Mutating a nanobody against a YqcC family protein

The target is a YqcC family protein from Gammaproteobacteria.

Target sequence: MMREQQVQERLLAIETQLKTAGLWQAVAPNSEAFASTEPFCVDTMTPLQWLQWVFLPRMQALLDAGAALPVSLAIAPYYEVWLEGEIPERAQLLHCLNALDQLFESPN

Starting nanobody, numbered sequentially along its chain: QVQLQESGGGLVQAGGSLRLSCVASGRISSSNDMVWFRQAPGKERKFVAAILGSLILYAESVKGRFTISRDNAKNTVHLQMNSLKPEDTAVYYCHSMDEDTFNSYWGKGTQVTVSS

Predicted structure:
Amino acid sequence: MMREQQVQERLLAIETQLKTAGLWQAVAPNSEAFASTEPFCVDTMTPLQWLQWVFLPRMQALLDAGAALPVSLAIAPYYEVWLEGEIPERAQLLHCLNALDQLFESPN
Amino acid sequence: QVQLQESGGGLVQAGGSLRLSCVASGRISSSNDMVWFRQAPGKERKFVAAILGSLILYAESVKGRFTISRDNAKNTVHLQMNSLKPEDTAVYYCHSMDEDTFNSYWGKGTQVTVSS
């Protein structure tokens, strides 16, 4: 019962952290950016744009539709590398991403 | 349903080289994107290298020493590891994510041990 609610809470925490750190963008990428055929839209979006404008909305859409959630998710390790360098509150953002992944943990 | 299998691990002296392979079977999305992670004993799993479409990324600790490459004909991604150091000792995992479903697939891992 609570897994979908927990996922919803984790998505909200990520959104809130992006806003708190000043990383949330008010203006979406242009429509051509979303037509990318590259993984993570790496040719048209920054990693933070992909998180805000692709990942979060698509996860929310799964929840809203009652559709199947991923069986296993591991998004945080990508952002550990992608967020290298000095960005505001990097550690807290990675914590939020790890907290989401932990709901989908699939130990080897 | 995707299955990933790593191979090529082993014991090697510092300064040596190993070549890891990750073979995918089953349905992967149209891109053969794969990521290598490693996990040292008692530590968290850490990113090593990725090949994501046209983008190749390396963790800072391996830049210049490791090279990731793709063999599309064999659904295989390789990690060439040169100038190995004892701190490279870990279990190496390959990983792929389906970008349509966000499902994550992990291999069982291959042990790399670098002795001084």
């Amino acid at each position: 019962m609570m897994r979908e609610q927990q996922v919803q809470e984790r998505l909200l925490a990520i959104e809130t952290q992006l806003k708190t750190a000043g990383l949330w963008q008010a203006v979406a990428p242009n429509s051509e950016a979303f037509a990318s055929t590259e993984p993570f839209c790496v040719d048209t979006m920054t990693p933070l744009q992909w998180l805000q404008w692709v990942f979060l909305p698509r996860m929310q859409a799964l929840l809203d539709a009652g559709a199947a959630l991923p069986v296993s998710l591991a998004i945080a390790p990508y952002y550990e590398v992608w967020l290298e360098g000095e960005i505001p509150e990097r550690a807290q953002l990675l914590h939020c991403l790890n907290a989401l992944d932990q709901l989908f943990e699939s130990p080897n | 349903q995707v299955q990933l299998q790593e191979s090529g691990g082993g014991l090697v002296q510092a300064g040596g080289s190993l070549r890891l392979s990750c073979v995918a079977s089953g349905r992967i999305s149209s891109s053969n994107d794969m990521v290598w992670f490693r996990q040292a004993p008692g530590k968290e799993r850490k990113f090593v290298a990725a090949i994501l479409g046209s983008l190749i990324l390396y963790a800072e600790s391996v830049k210049g020493r490791f090279t990731i490459s793709r063999d599309n004909a064999k659904n295989t991604v390789h990690l060439q590891m040169n100038s190995l150091k004892p701190e490279d000792t870990a279990v190496y995992y390959c990983h792929s994510m389906d970008e349509d479903t966000f499902n994550s697939y992990w291999g069982k891992g291959t042990q790399v041990t670098v002795s001084s």

All structures and binding outcomes described here are computed predictions, and none has been measured.

The first design makes S31→T in the binder's CDR1 and S104→A in CDR3. S31 has no stable contact, while S104 rests against target S72 and L73 and shares a backbone hydrogen bond with S72. Predicted affinity increases, and both mutations are carried forward. A104 keeps the same contacts, which suggests that they need no hydroxyl, and T31 just grazes target P39. These small differences do not explain the gain.

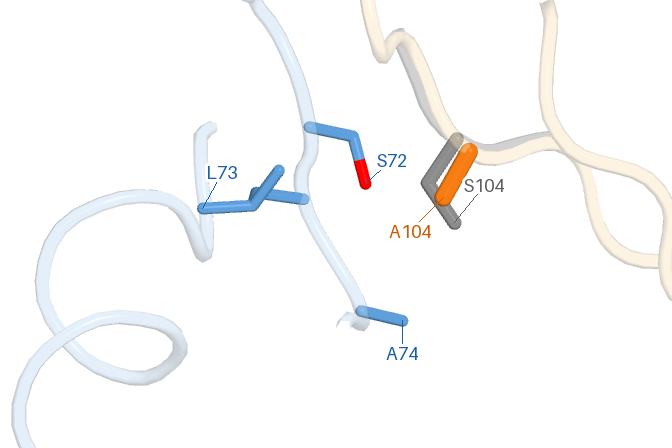
S104→A beside target S72, L73 and A74, with the old side chain in gray, the new one in orange and target residues in blue. Throughout, dashed lines are the polar contacts of just the one model drawn; the text follows the consensus of the predictions, so the two can differ.

Next come D100→G and F102→Y in CDR3. The backbone of D100 hydrogen-bonds to target R58, and F102 sits among target W50, F55, R58 and M59. This is a poorer predicted binder than the best design so far. G100 keeps the backbone bond, and Y102 keeps the ring's neighbors while gaining target P70, which binder N103 loses. A hydroxyl may be unwelcome in this largely nonpolar pocket, or glycine may loosen the loop.

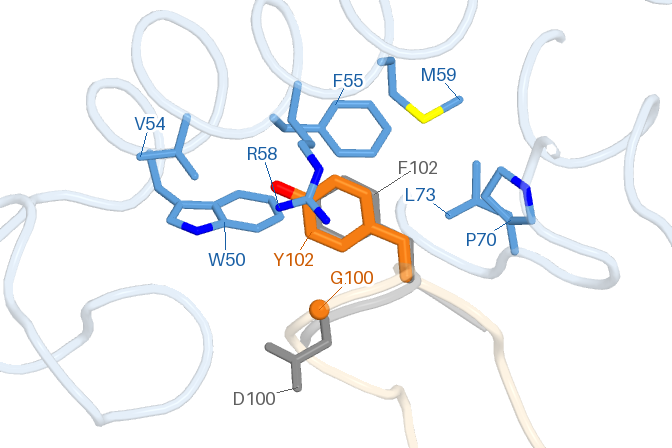
F102→Y and D100→G with target W50, F55, R58, M59 and P70.

S54→L in CDR2 is paired with A104→E in CDR3. S54 hydrogen-bonds to target E38 through both backbone and side chain, and A104 lies against target S72 and L73. Computed binding goes down sharply. The binder can no longer be placed reliably, so there are no new contacts to interpret. Leucine lacks serine's hydroxyl, and glutamate brings bulk and charge to a place where the two backbones meet, so either could be responsible.

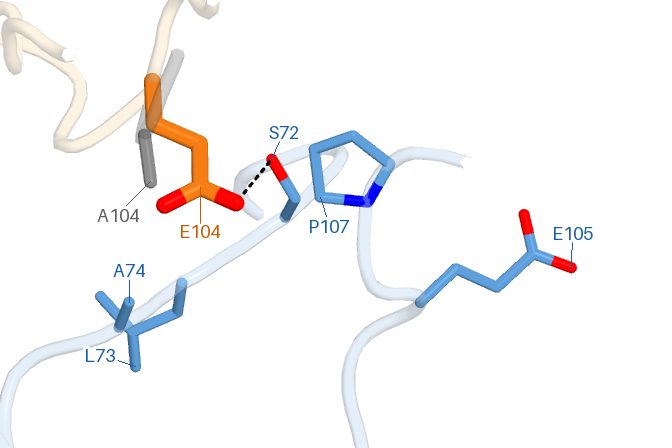
A104→E near target S72, L73 and A74.

L52→F and G53→S alter neighbors in CDR2. L52 contacts target F40, Y78 and W82, while G53 only brushes target E38 and P39. Predicted affinity is about the same, and neither mutation is kept. F52 also reaches target P39 and V42, and S53 hydrogen-bonds to E38. Binder D33, however, ends up near that same acidic residue, and repulsion may offset the added contacts.

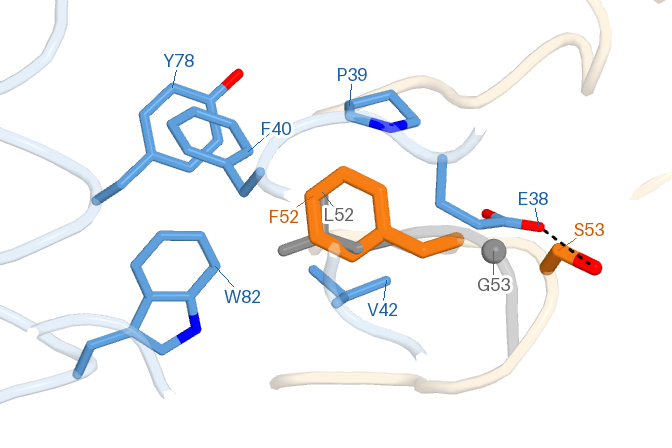
L52→F and G53→S with target E38, P39, F40, V42, Y78 and W82.

Another design combines L52→F with M97→F in CDR3. L52 lies against target F40, Y78 and W82, and M97 against F40. It comes out behind in the prediction. F52 keeps leucine's partners, and F97 extends to target L73, I75 and Y78, but binder L57 loses target W82. Two larger rings around the same target residues may be hard to accommodate together, although the contacts give no clear explanation.

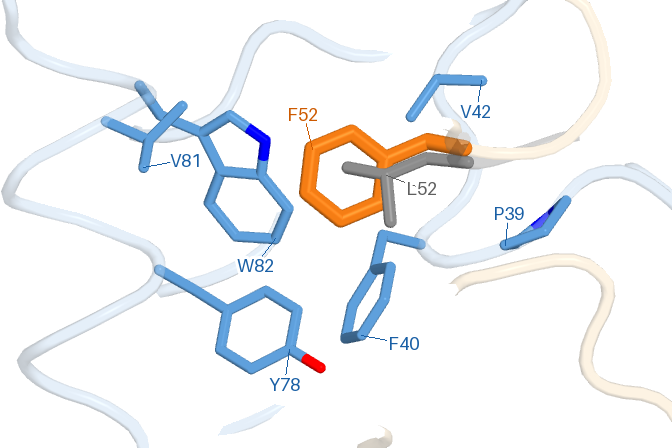
L52→F among target F40, Y78 and W82.

N32→S in CDR1 and L55→V in CDR2 both shorten a side chain. N32 skims target P39, and L55 rests on target V42. Computed binding is essentially unchanged, so the best design so far stands. S32 and V55 make the same contacts as their predecessors, suggesting that both positions tolerate a smaller residue of similar character.

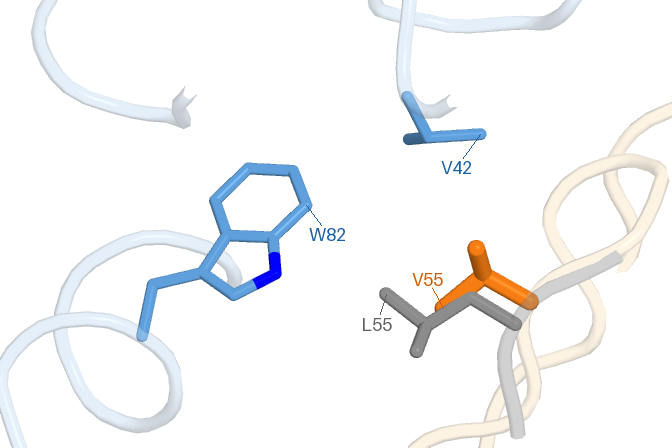
L55→V beside target V42 and W82.

L52→F is now joined by Y58→E, also in CDR2. L52 touches target F40, Y78 and W82, whereas binder Y58 only just reaches target V81. The design comes out about level in the prediction and is not kept. F52 adds target V42, E58 has no lasting contact, and binder L57 again loses target W82. Position 58 seems peripheral, and the larger ring at 52 may simply trade one contact for another.

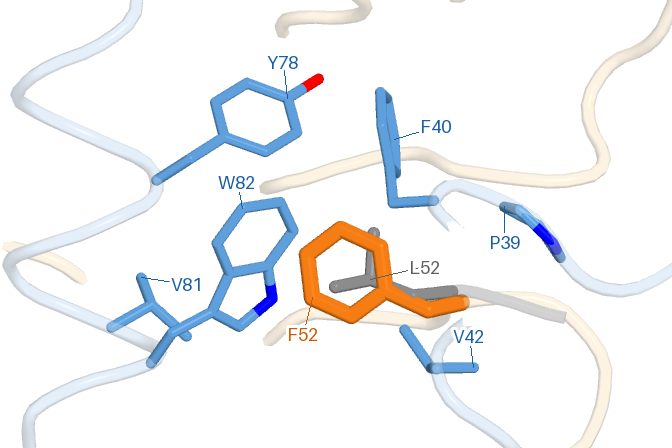
L52→F with target F40, V42, Y78 and W82.

M97→F and E99→S are made together in CDR3. M97 touches target F40, while E99 lies on target P39, hydrogen-bonds to the backbone of F40 and uses its own backbone to bond to target R58. Predicted affinity increases greatly. This becomes the best design so far, carrying T31, A104, F97 and S99.

F97 spans target F40, L73, I75 and Y78, a hydrophobic patch that plausibly suits a broad aromatic ring. S99 gives up the R58 bond but keeps the one to F40 and nestles against target P39, F40 and W50. In CDR1, binder S30 and T31 now meet target T37, with S30 bonding to its backbone. Since F97 fared worse alongside F52, its value may depend on its neighbors, or the smaller S99 may supply much of the gain. The credit belongs to the pair.

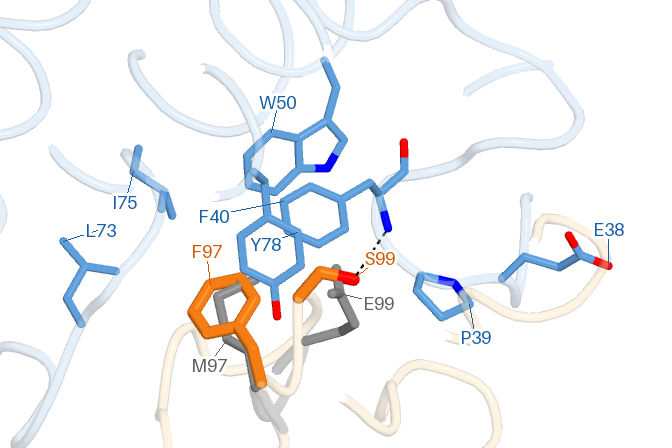
E99→S and M97→F with target P39, F40, W50, L73, I75 and Y78.

On this background, CDR2 receives S54→T and L55→T. S54 hydrogen-bonds to target E38, and L55 contacts target V42. The result is a poorer predicted binder. T55 still touches V42, but T54 keeps only the backbone bond to E38, and binder H95 loses its bond to target Y78. A new salt bridge between binder D100 and target R58 is apparently not enough to compensate. Branching at 54 may misdirect the hydroxyl, and threonine at 55 is a more polar partner for valine.

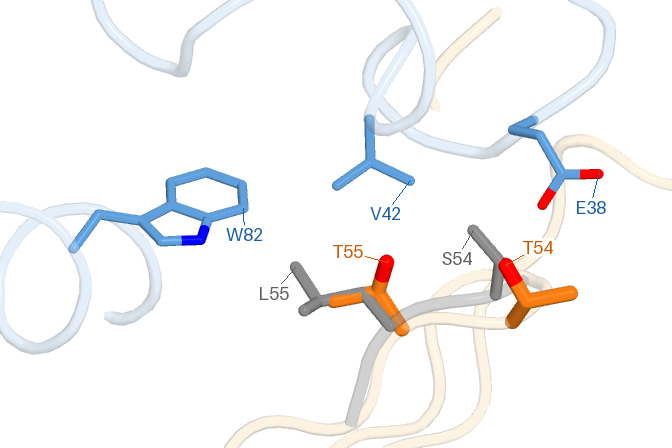
S54→T and L55→T beside target E38, V42 and W82.

S30→D and N32→F both fall in CDR1. S30 lies against target T37 and bonds to its backbone, while N32 lightly touches target P39. Computed binding goes down steeply. D30 scarcely reaches T37, F32 finds no stable partner, and binder T31 loses T37 too. If serine donates its hydrogen bond, a charged aspartate could not replace it, though the bulky F32 may also disturb the loop.

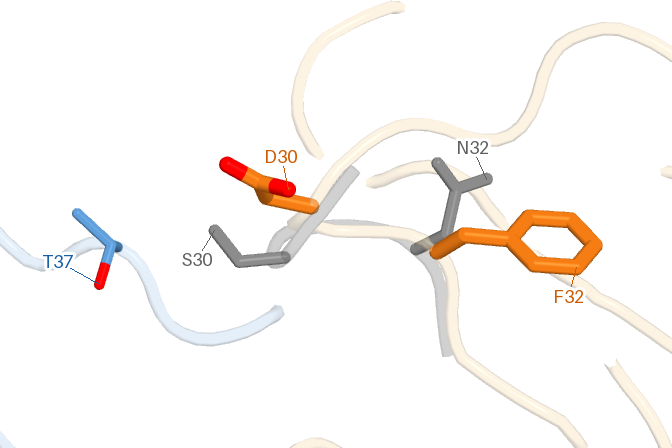
S30→D and N32→F near target T37.

T101→I and N103→I put isoleucines into CDR3. T101 grazes target R58 and P70, and N103 hydrogen-bonds to the backbone of target V71. The design comes out far behind in the prediction. I101 remains marginal, while I103 touches V71 without bonding to it, and CDR1 lets go of target T37. The lost bond at 103 is a plausible cause, since a hydrocarbon side chain cannot satisfy a polar backbone group.

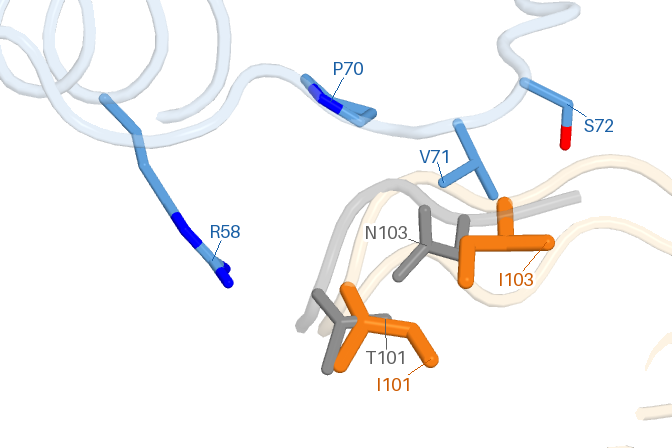
N103→I and T101→I with target R58, P70, V71 and S72.

Back in CDR1, S30→L accompanies N32→S. S30 bonds to the backbone of target T37, and N32 sits at the edge of target P39. Predicted affinity decreases greatly. L30 only brushes T37 and P39, S32 behaves much as asparagine did, and binder S99 loses target W50. Because N32→S was tolerated in an earlier pair, suspicion falls mainly on the loss of the small hydrogen-bonding residue at 30.

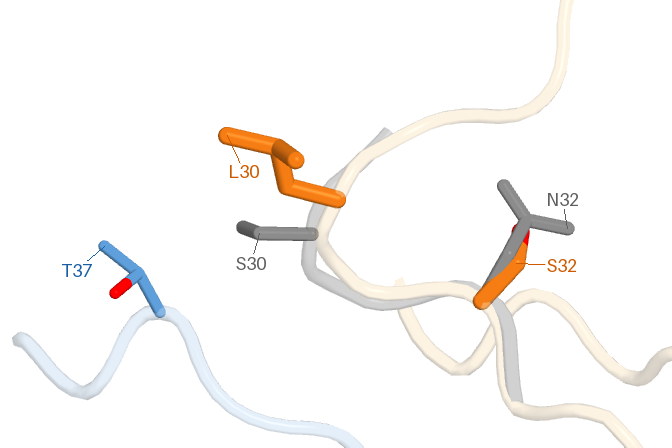
S30→L and N32→S near target T37.

L52→Q and L57→V replace leucines in CDR2. In the best design so far, L52 contacts target P39, V42, Y78 and W82, and L57 also leans on W82. Computed binding goes down. Q52 retains only Y78, V57 shifts to target V81, and the CDR1 contacts with target T37 disappear. A polar amide and a shorter side chain probably cover this hydrophobic surface less well.

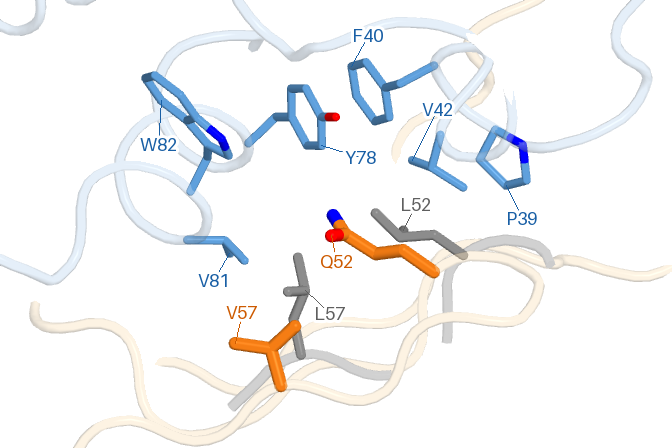
L52→Q and L57→V with target P39, V42, Y78, V81 and W82.

S30→F in CDR1 is combined with D100→N in CDR3. S30 bonds to the backbone of target T37, and the backbone of D100 bonds to target R58. This is a much poorer predicted binder, with no dependable placement on the target. Asparagine could in principle keep a backbone bond, so the ring at 30 is the likelier culprit, but losing a negative charge near R58 could also matter.

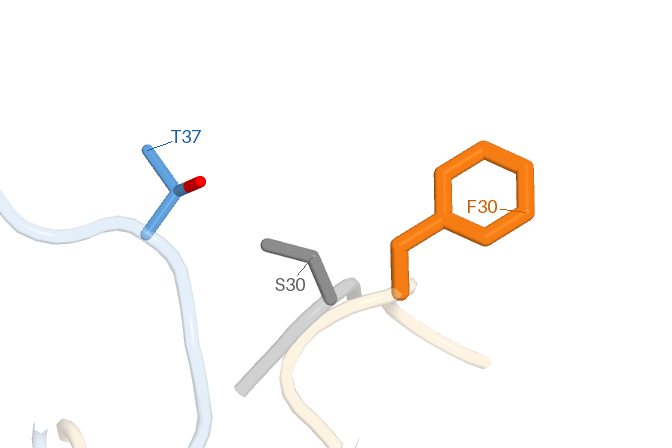
S30→F beside target T37.

The next design has D33→Q in CDR1 and G53→R in CDR2. D33 touches target P39 and Y78 and hydrogen-bonds to the latter, while G53 skims target E38 and P39. Predicted affinity decreases sharply. R53 forms a salt bridge with E38, and Q33 bonds to target W82, but position 33 loses its Y78 bond and P39 contact, and CDR1 leaves target T37. The longer side chains may make their new interactions at the cost of displacing the loops.

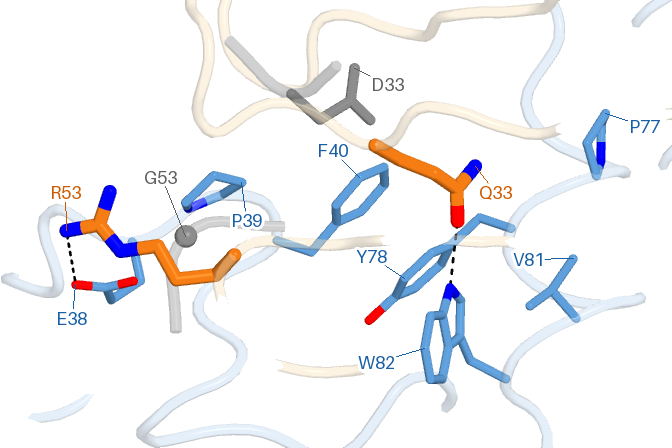
D33→Q and G53→R with target E38, P39, Y78 and W82.

H95→V and T101→Y both lie in CDR3. H95 hydrogen-bonds to target Y78, and T101 has only glancing contact with target R58 and P70. The design comes out well behind in the prediction, so far that no reliable complex emerges. Valine cannot make histidine's side-chain bond, and tyrosine may be too large at 101, but there are no contacts to separate these explanations.

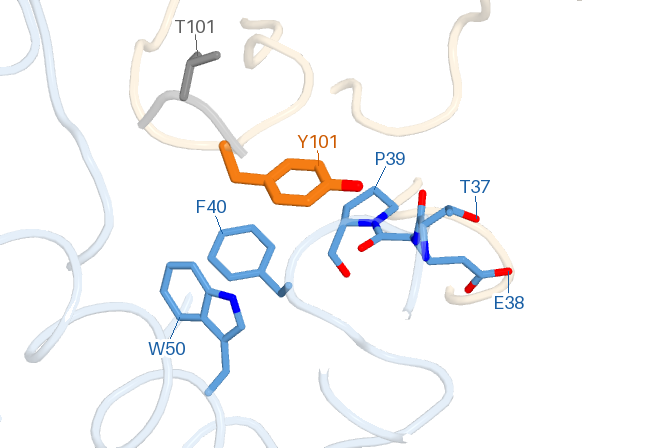
T101→Y, with the variant laid onto the earlier design's pose, near target T37, E38, P39, F40 and W50.

In CDR2, L52→F is paired with S54→P. L52 rests on target P39, V42, Y78 and W82, and S54 bonds to target E38 through backbone and side chain. Computed binding goes down a long way. F52 exchanges V42 for target F40, while P54 hardly meets E38. Proline has neither a backbone NH nor a hydroxyl, and L52→F was tolerated in two earlier pairs, so position 54 is the more probable cause.

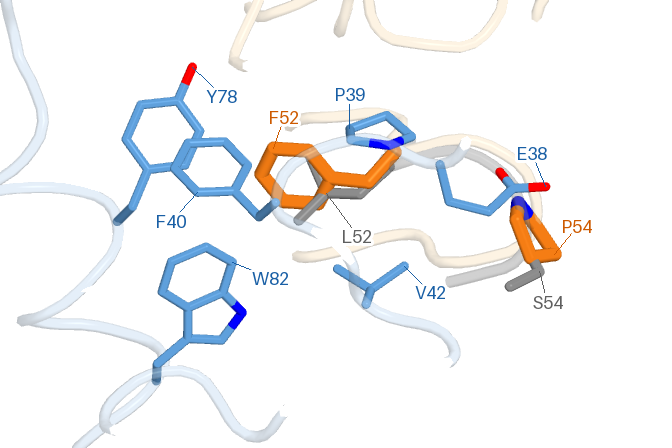
L52→F and S54→P with target E38, P39, F40, V42, Y78 and W82.

S30→W in CDR1 comes with N103→D in CDR3. S30 and N103 hydrogen-bond to the target backbone at T37 and V71, respectively. The design is a far poorer predicted binder than the best design so far. D103 preserves the V71 bond, whereas W30 makes no stable contact. This again points toward position 30, although the new charge at 103 may contribute.

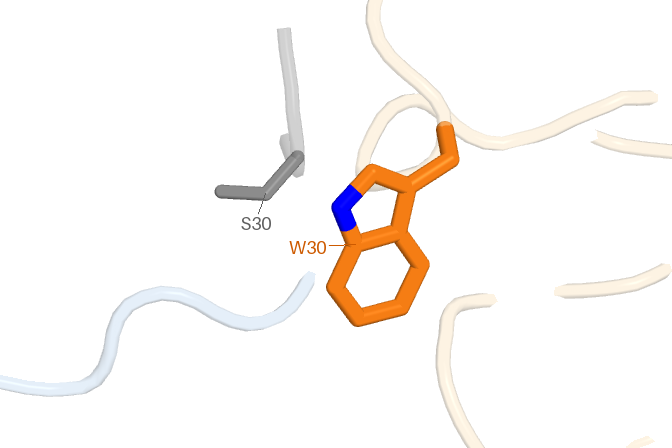
S30→W, with the old binder laid onto the new pose and no target residue close enough to draw.

The best design overall carries S31→T, M97→F, E99→S and S104→A. It is a far better predicted binder than the starting nanobody, and its interface is modelled with confidence.

Final sequence: QVQLQESGGGLVQAGGSLRLSCVASGRISSTNDMVWFRQAPGKERKFVAAILGSLILYAESVKGRFTISRDNAKNTVHLQMNSLKPEDTAVYYCHSFDSDTFNAYWGKGTQVTVSS

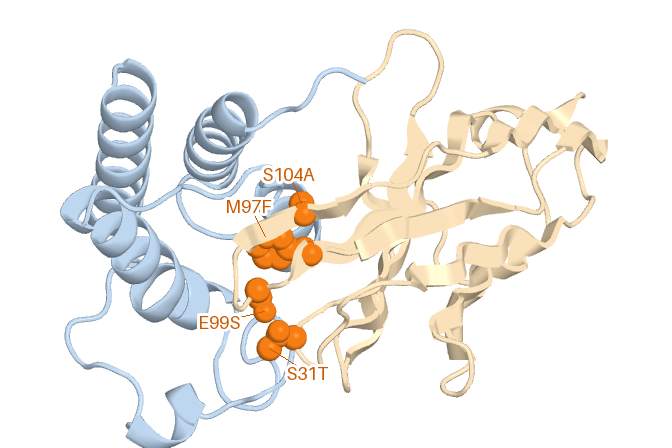
The whole final complex, with the target in pale blue, the binder in pale orange and side chains that differ from the start as orange spheres.

Because the mutations came in pairs, the preferences of single positions remain inferences. The predictions favor a hydrophobic center, with binder F97 against target F40, L73, I75 and Y78, and binder F102 in the pocket around target W50, F55 and M59. Nonpolar side chains at binder 52, 55 and 57 cover the surface around target V42 and W82, where leucine serves well and phenylalanine at 52 shows no advantage. The binder's framework residues F37 and F47 cover target P77 and its neighbors, though neither was varied.

Around that center, the predictions favor compact side chains and well-placed hydrogen bonds. Binder serines 30, 54 and 99 bond to target T37, E38 and F40, respectively. Binder D33 and H95 bond to target Y78, binder N103 bonds to the backbone of target V71, and a small residue at binder 104 pairs its backbone with target S72. The changes to avoid, by these predictions, are bulk or charge at 30 and 104, proline or leucine at 54, polar replacements in the hydrophobic center, and nonpolar replacements at 95 and 103. Added contacts, even salt bridges, are not favored when established hydrogen bonds are lost along the way.